Engineer: Which surface does the binder cover? The target is a PapB/FocB family fimbrial expression transcriptional regulator from Citrobacter, and the binder is a nanobody.

Target sequence: KLQLLPGSLTPREFELFIALSSIRSKNAICALKDYYVNGHSRNTVCINNNVSQGYLSLKIKECAILNGKINALFNVYHKKHDIKISSDVL

Starting nanobody: QLQLVESGGGLVQAGGSMRLSCAASGSISLSITGWHRQAPGKQRELVAAILLEMIRYDDSVKGRFTISRDNTKNTVYLQMNSLKVEDTAVYYCARLDLTRGLREYWGQGTQVTVSS

Backbone model:
């Protein structure tokens, strides 16, 4: 099971994770990188990236939801035929 | 279309080891890569799958096979130890790309033959 913890992602993994998400704000991306790649505390991330605690928490929740969908998809993966997975899984 | 190339197959004696490689022309860090095998007269079966740190094995290979990935080379490996005659099959890698519309890609396959 993939656990999305502070500092748990490489820069490349983070780039691809964000590409899967709907997150496009430069400030949000920089803050989330500081959190998931650099492993800084929420308070440090907010100070460094000039974002509120509430905003950061909302973006972290969005990432956690996406991560849950990715884990669910992996849990049902078992055959390699032409698989089309509906958008409601992701 | 994205190309997957398997390599590393061949002939090996029972009890031996072999490492298969699945190289992709693009990034694979947000895709499910699965190794499948098909023995003569049998249906293709999933052997192992990997997505980031998540790994899944078929019970018949647990403890003997190890799947891993190398992000710097866009390559996924299958290390096969303690090989048995029943592991003889054509081995295919397949990739379900989560970043490109959930497209599924298959390699051409590599023969693994385990002799007693």
């Amino acid at each position: 099971k993939l656990q999305l913890l502070p500092g748990s992602l490489t820069p490349r993994e983070f780039e691809l994770f964000i590409a899967l998400s709907s997150i496009r704000s430069k400030n949000a991306i920089c803050a989330l990188k500081d959190y998931y790649v650099n492993g800084h505390s929420r308070n440090t991330v907010c100070i460094n990236n000039n974002v509120s605690q509430g905003y950061l928490s909302l973006k972290i929740k969005e990432c956690a939801i996406l991560n849950g969908k990715i884990n669910a998809l992996f849990n049902v993966y078992h055959k390699k035929h032409d698989i089309k997975i509906s958008s409601d899984v992701l | 279309q994205l190309q997957l190339v398997e390599s590393g197959g061949g002939l090996v004696q029972a009890g031996g080891s072999m490492r298969l490689s699945c190289a992709a022309s693009g990034s694979i860090s947000l895709s499910i890569t699965g190794w499948h095998r098909q023995a003569p007269g049998k249906q293709r079966e999933l052997v192992a799958a990997i997505l980031l740190e998540m790994i899944r094995y078929d019970d018949s290979v647990k403890g003997r096979f190890t799947i891993s990935r190398d992000n710097t080379k866009n390559t996924v490996y299958l290390q096969m130890n303690s090989l048995k005659v029943e592991d003889t099959a054509v081995y295919y890698c397949a990739r379900l790309d989560l970043t490109r519309g959930l497209r599924e890609y298959w390699g051409q396959g590599t023969q693994v033959t385990v002799s007693s």

Analyst: The site spans two helical stretches of the target, around R12 to L20 and N67 to H78, plus loops near both ends of its chain. All structures and binding effects here come from computation, not experiment. Numbering runs sequentially along each chain, with no antibody scheme. Each mutant is compared with the incumbent, the best design so far.

Engineer: Take L102->G, in CDR3. Is predicted binding stronger or weaker?

Analyst: Weaker. Glycine removes a hydrophobic side chain and makes the loop more flexible, but neither the start nor the mutant docks reliably, so contacts cannot supply a reason.

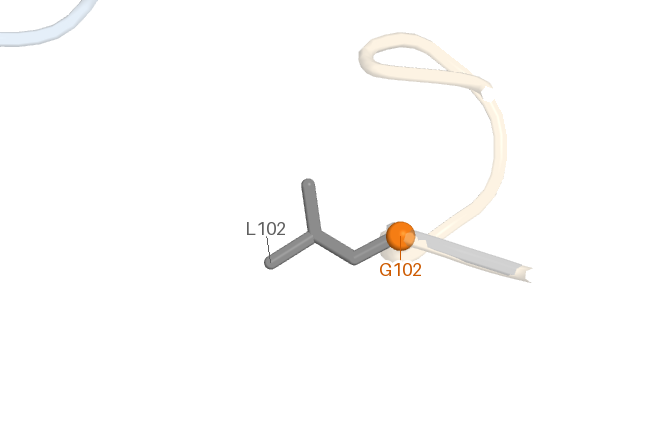
L102->G with the old binder laid onto the new pose, the old side chain gray and the new orange; target residues, blue in close-ups, are too distant to appear. Throughout, dashed lines are the polar contacts of just the one model drawn; the text follows the consensus of the predictions, so the two can differ.

Engineer: Would L30->V/A49->G/E104->Y, one mutation in each CDR, tighten or loosen the grip?

Analyst: Loosen it, by prediction. Two side chains shrink and an acid becomes aromatic. With no dependable pose, none can be singled out.

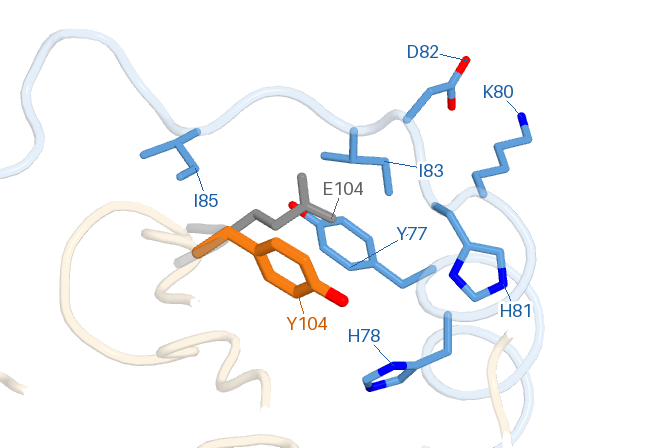
E104->Y with nearby target residues, including Y77, K80 and H81.

Engineer: Sort S29->V/R56->Y/E104->D, again spanning the three CDRs: stronger binder, weaker binder or no change?

Analyst: A weaker predicted binder. It loses a hydroxyl in CDR1, swaps a positive charge for a ring in CDR2 and shortens an acid in CDR3. Its placement is too uncertain to interpret.

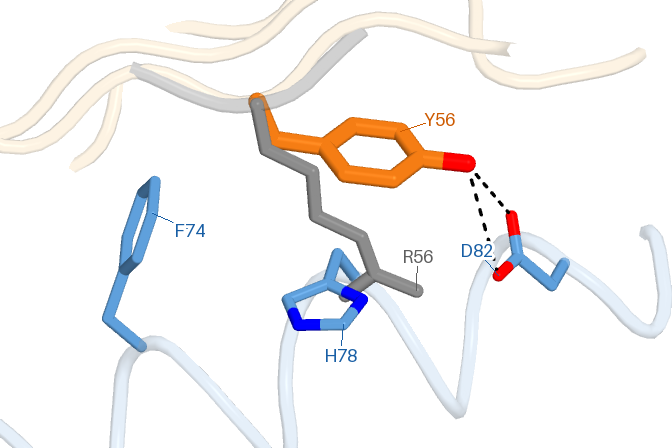
R56->Y with target F74, H78 and D82, the old binder laid onto the new pose.

Engineer: And S29->T/R56->N/L96->I, in the same three loops: stronger or weaker?

Analyst: Weaker, as computed. Two mutations are conservative, while R56->N gives up length and charge. Again there is no trustworthy pose to explain it, and the start remains the incumbent.

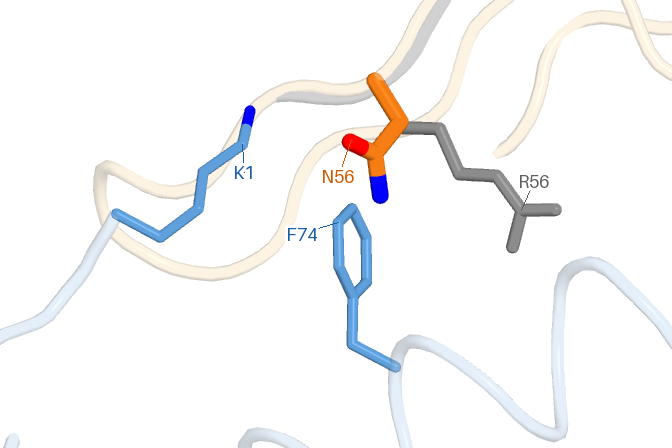
R56->N with target K1 and F74, the old binder laid onto the new pose.

Engineer: Does M54->R, in CDR2, tighten or loosen the hold?

Analyst: It tightens the predicted hold, and a credible pose appears. Binder R54 rests against target L2 and F74. Arginine has a long hydrocarbon stem and a polar tip, which plausibly suits a spot where those hydrophobic residues lie beside target N71 and N75. This mutant becomes the incumbent.

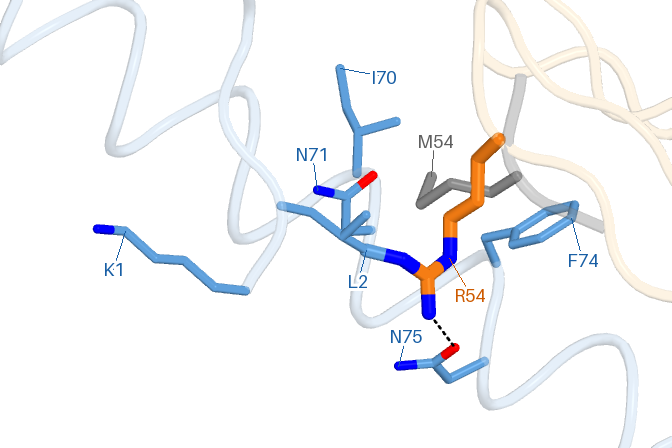
M54->R among target residues including L2, N71, F74 and N75.

Engineer: Which bin takes I28->D, in CDR1: stronger, weaker or no change?

Analyst: Stronger, in the prediction. Binder I28 lies against target R12 and makes a backbone hydrogen bond to it. D28 forms a salt bridge with R12 and also touches target L16, while binder L98 gains contact with target I70. Pairing opposite charges is the likely benefit. D28 is carried forward.

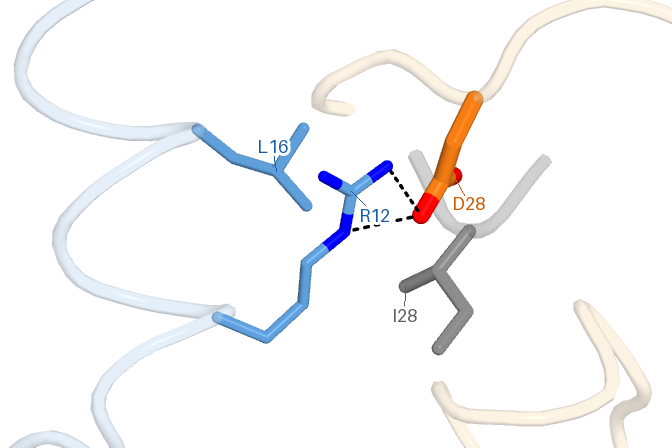
I28->D beside target R12 and L16.

Engineer: Pick the word for S31->A, also in CDR1: stronger or weaker?

Analyst: Neither; predicted binding is about equal. Removing the hydroxyl changes a position that has no lasting contact with the target either way. The incumbent keeps serine.

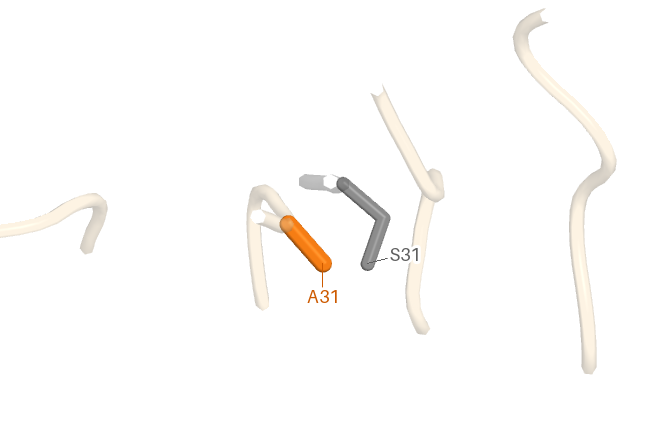
S31->A, with no target residue near enough to draw.

Engineer: Would E104->Y alone, in CDR3, tighten or loosen the grip?

Analyst: Loosen it, as modelled. Binder E104 hydrogen-bonds to target H81, whereas tyrosine leans on target Y77. The new ring contact apparently doesn't repay the loss of the glutamate, so E104 stays.

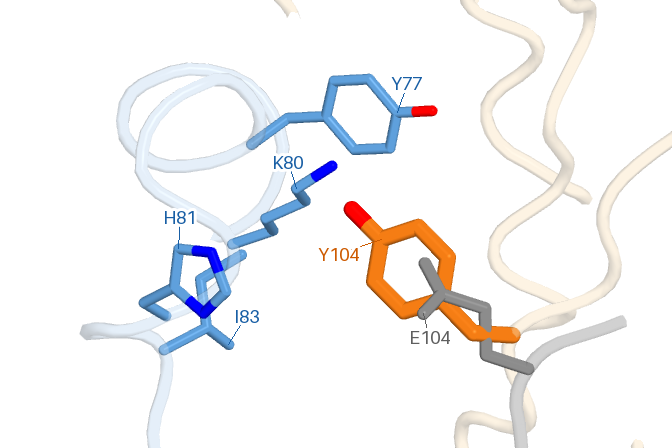
E104->Y with target Y77, K80, H81 and I83.

Engineer: Sort L51->V, in CDR2: stronger binder, weaker binder or no change?

Analyst: A stronger predicted binder. Both side chains sit against target I70 and F74, so the differences lie elsewhere. Binder L30 now meets target F17, binder R54 reaches target N71, and binder R56 hydrogen-bonds to target H78, although the bond from binder E104 to target H81 goes. The shorter valine may let its neighbours settle closer while preserving the hydrophobic contact. V51 joins the incumbent.

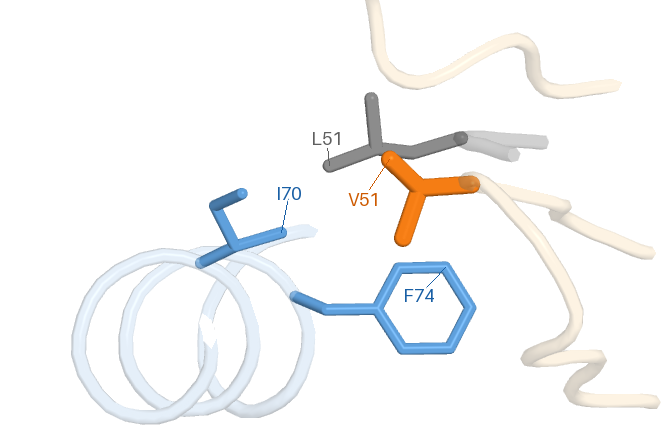
L51->V beside target I70 and F74.

Engineer: Take A49->L/L98->D/E104->H, the first in CDR2 and the others in CDR3. Stronger or weaker?

Analyst: Far weaker by prediction, with no reliable pose left. In the incumbent, A49 fits against target F74 and Y77, L98 against target L20 and I70, and E104 only grazes target Y77 and H81. Leucine could crowd the aromatic rings, and aspartate would put a charge on a hydrophobic patch. Both are plausible causes, but this mutant cannot separate its three mutations.

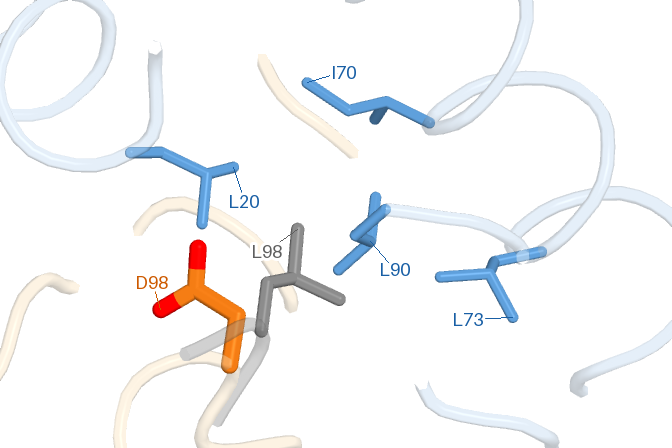
L98->D with target L20, I70, L73 and L90, the mutant laid onto the earlier design's pose.

Engineer: Would R54->M, restoring the original CDR2 residue, tighten or loosen the grip?

Analyst: Loosen it, the prediction says. By now binder R54 contacts target L2, N71 and F74 and hydrogen-bonds to target N67 and N71. Methionine still touches N71 and F74 but loses L2 and the hydrogen bonds, despite a new contact between binder E53 and target S8. That suggests arginine's polar tip matters, and R54 stays.

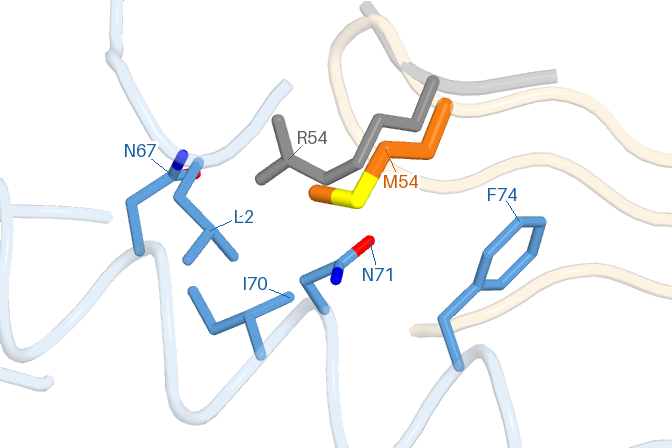
R54->M with target L2, N67, I70, N71 and F74.

Engineer: Where does A49->V, in CDR2, belong: stronger, weaker or no change?

Analyst: Much weaker, as computed. Valine keeps alanine's contacts with target F74 and Y77 and adds H78, but the binder shifts. Its G34 gains a backbone hydrogen bond to target Y77, and its L52 meets target L16 and L20. In exchange, binder D28 loses its salt bridge to target R12, and binder L30 and I32 leave target F17 and F74, respectively. There seems to be too little room at position 49 for added bulk. Alanine stays.

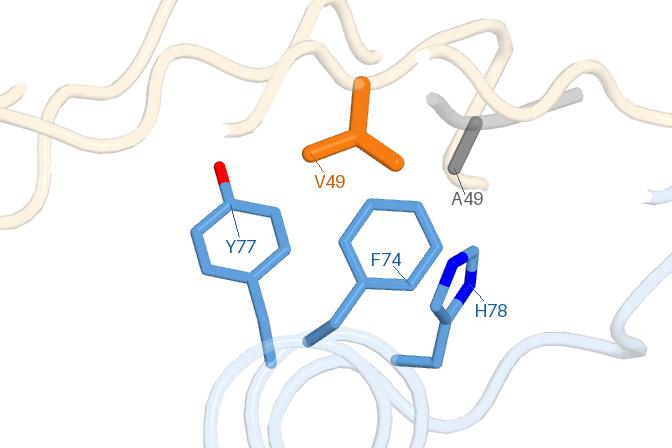
A49->V beside target F74, Y77 and H78.

Engineer: What about R54->Q in that loop: stronger or weaker?

Analyst: Weaker, by prediction. Glutamine keeps the hydrogen bond to target N71 and the contact with F74, but misses target L2 and N67. Among other changes, binder R56 loses its bond to target H78 and binder D58 approaches the like-charged target D82, though binder E104 gains a salt bridge to target K80. Taken with methionine, this suggests that position 54 benefits from both arginine's reach and its hydrogen bonding. The incumbent stands.

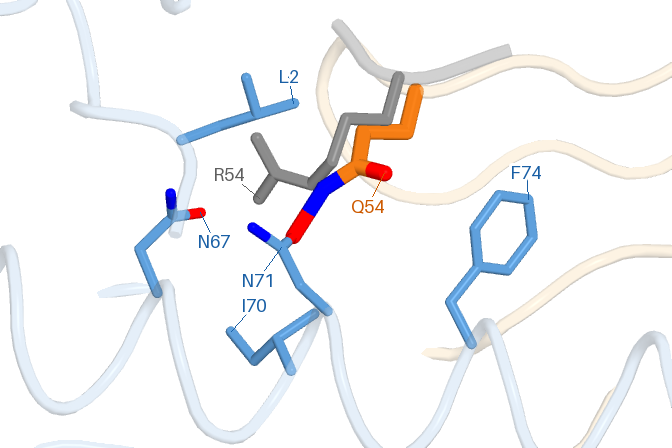
R54->Q with target L2, N67, I70, N71 and F74.

Engineer: On the present incumbent, does S31->A in CDR1 tighten or loosen the hold?

Analyst: It greatly loosens the predicted hold, and the mutant no longer docks convincingly. Binder S31 has no stable target contact, so contacts don't explain this. The same mutation is about neutral before V51 arrives, a warning against carrying a result from one background to another. The mutant is set aside.

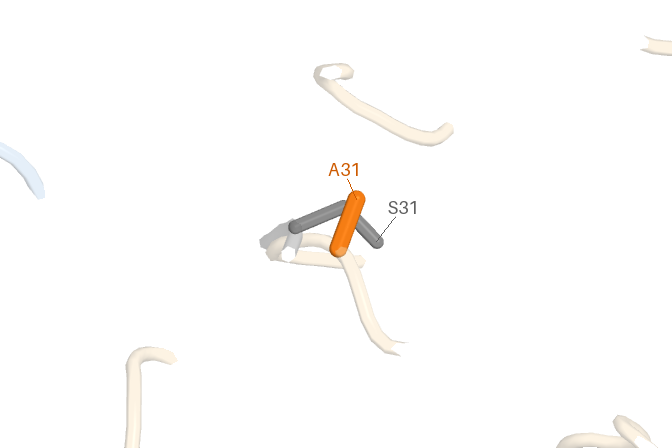
S31->A, the mutant laid onto the earlier design's pose, with no target residue close enough to draw.

Engineer: Sort S29->G/S31->A/E53->N, two in CDR1 and one in CDR2: stronger binder, weaker binder or no change?

Analyst: A stronger predicted binder. Position 29 just brushes target L16 before and after, and position 31 still has no steady partner. Binder E53 only skims target Q3, L4, L5 and S8, whereas N53 hydrogen-bonds to the backbone of S8. Meanwhile binder L30 leaves target F17, and the binder's own N71 loses hydrogen bonds to target T10 and E13.

A neutral amide may suit that target loop better than an acid, but no mutant isolates it, and why A31 is tolerated here is unclear. All three mutations enter the incumbent.

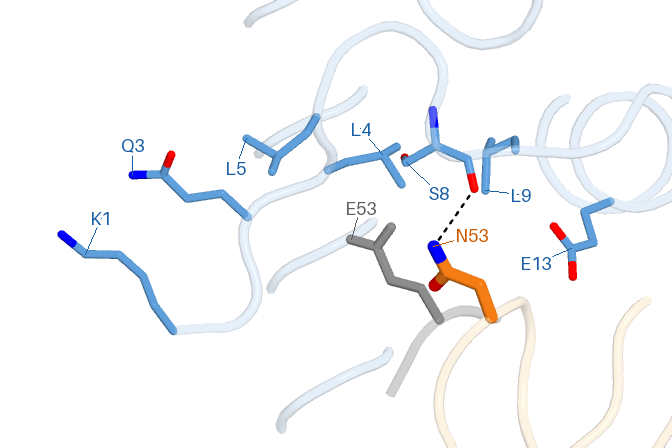
E53->N among target residues including Q3, L4, L5 and S8.

Engineer: Would R56->F, in CDR2, tighten or loosen the grip?

Analyst: Loosen it, as modelled. Phenylalanine lies against target F74 and H78 as arginine does, but cannot make arginine's hydrogen bond to target N75. The bond from binder N53 to target S8 also disappears. Packing alone seems insufficient here, so R56 stays.

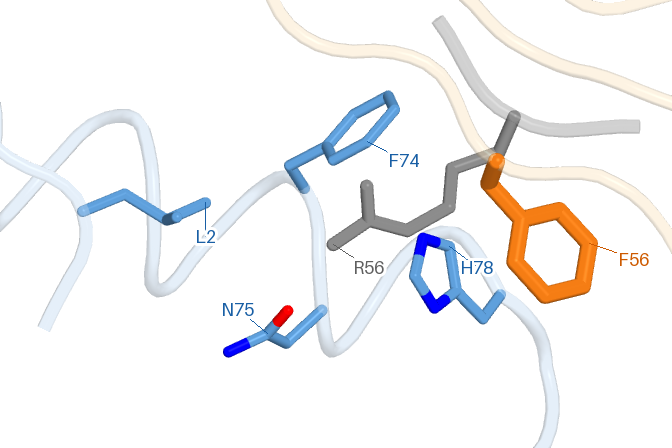
R56->F with target L2, F74, N75 and H78.

Engineer: Pick the word for E104->F, in CDR3: stronger or weaker?

Analyst: Weaker, in the prediction. Glutamate hardly reaches target Y77, while phenylalanine settles against Y77 and I83. Other contacts appear too, including a backbone hydrogen bond from binder G34 to target Y77 and contact between binder R44 and target H81. These gains don't explain the result. The incumbent already lacks E104's hydrogen bond to target H81, so losing that bond cannot account for both aromatic replacements. E104 stays.

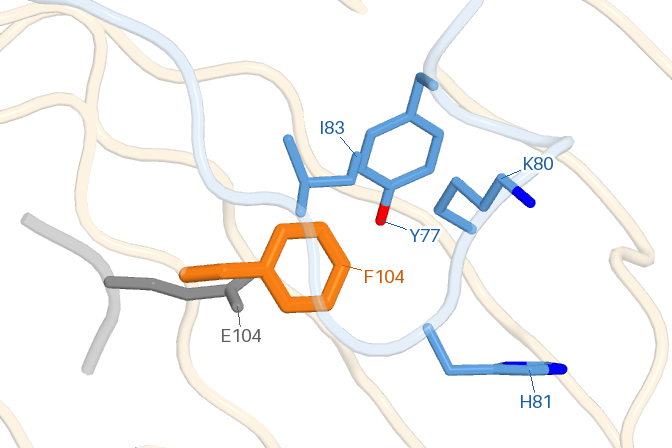
E104->F with target Y77, K80, H81 and I83.

Engineer: Which design comes out best overall?

Analyst: The one carrying I28->D/S29->G/S31->A/L51->V/E53->N/M54->R. Its predicted binding is far better than the start's, and its interface is modelled with confidence.

Final sequence: QLQLVESGGGLVQAGGSMRLSCAASGSDGLAITGWHRQAPGKQRELVAAIVLNRIRYDDSVKGRFTISRDNTKNTVYLQMNSLKVEDTAVYYCARLDLTRGLREYWGQGTQVTVSS

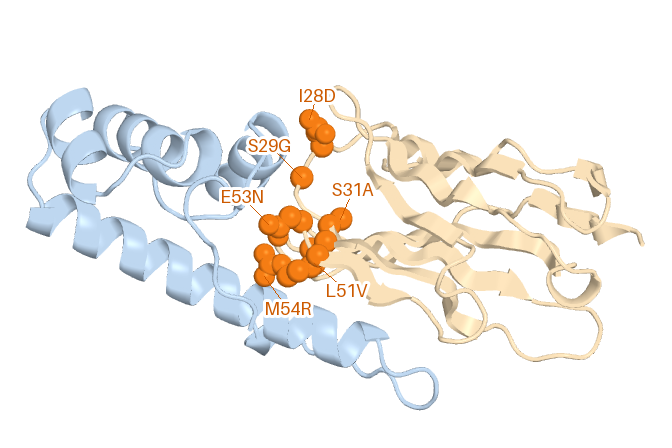
The whole final complex, target pale blue and binder pale orange, with side chains that differ from the start as orange spheres.

Engineer: So what does this target want from a binder?

Analyst: The predictions favor a closely fitted hydrophobic centre. Binder I32, A49 and V51 cover the target helix bearing I70, L73, F74 and Y77, with alanine preferred at 49 and valine over leucine at 51. Binder L46 and L96 also meet target Y77, and framework H36 hydrogen-bonds to it. Binder L52 and L98 extend the cover to target F17 and L20, though these supporting positions are never varied alone.

Around that centre, they favor matched polar partners: arginine at 54 for target N67 and N71, arginine at 56 for target N75, and aspartate at 28, whose gain comes with a salt bridge to target R12, although that pairing is not among the final design's main contacts. Binder N53 bonds to the backbone of target S8, and framework R69 pairs with target E13, but their separate worth is unknown.

They argue against enlarging position 49, replacing arginine at 54 or 56, putting an aromatic ring at 104 and, less certainly, placing a charge at 98. Alanine at 31 depends on its background. Above all, they favor compact side chains at 49 and 51 against target F74, flanked by long ones that can both pack and hydrogen-bond.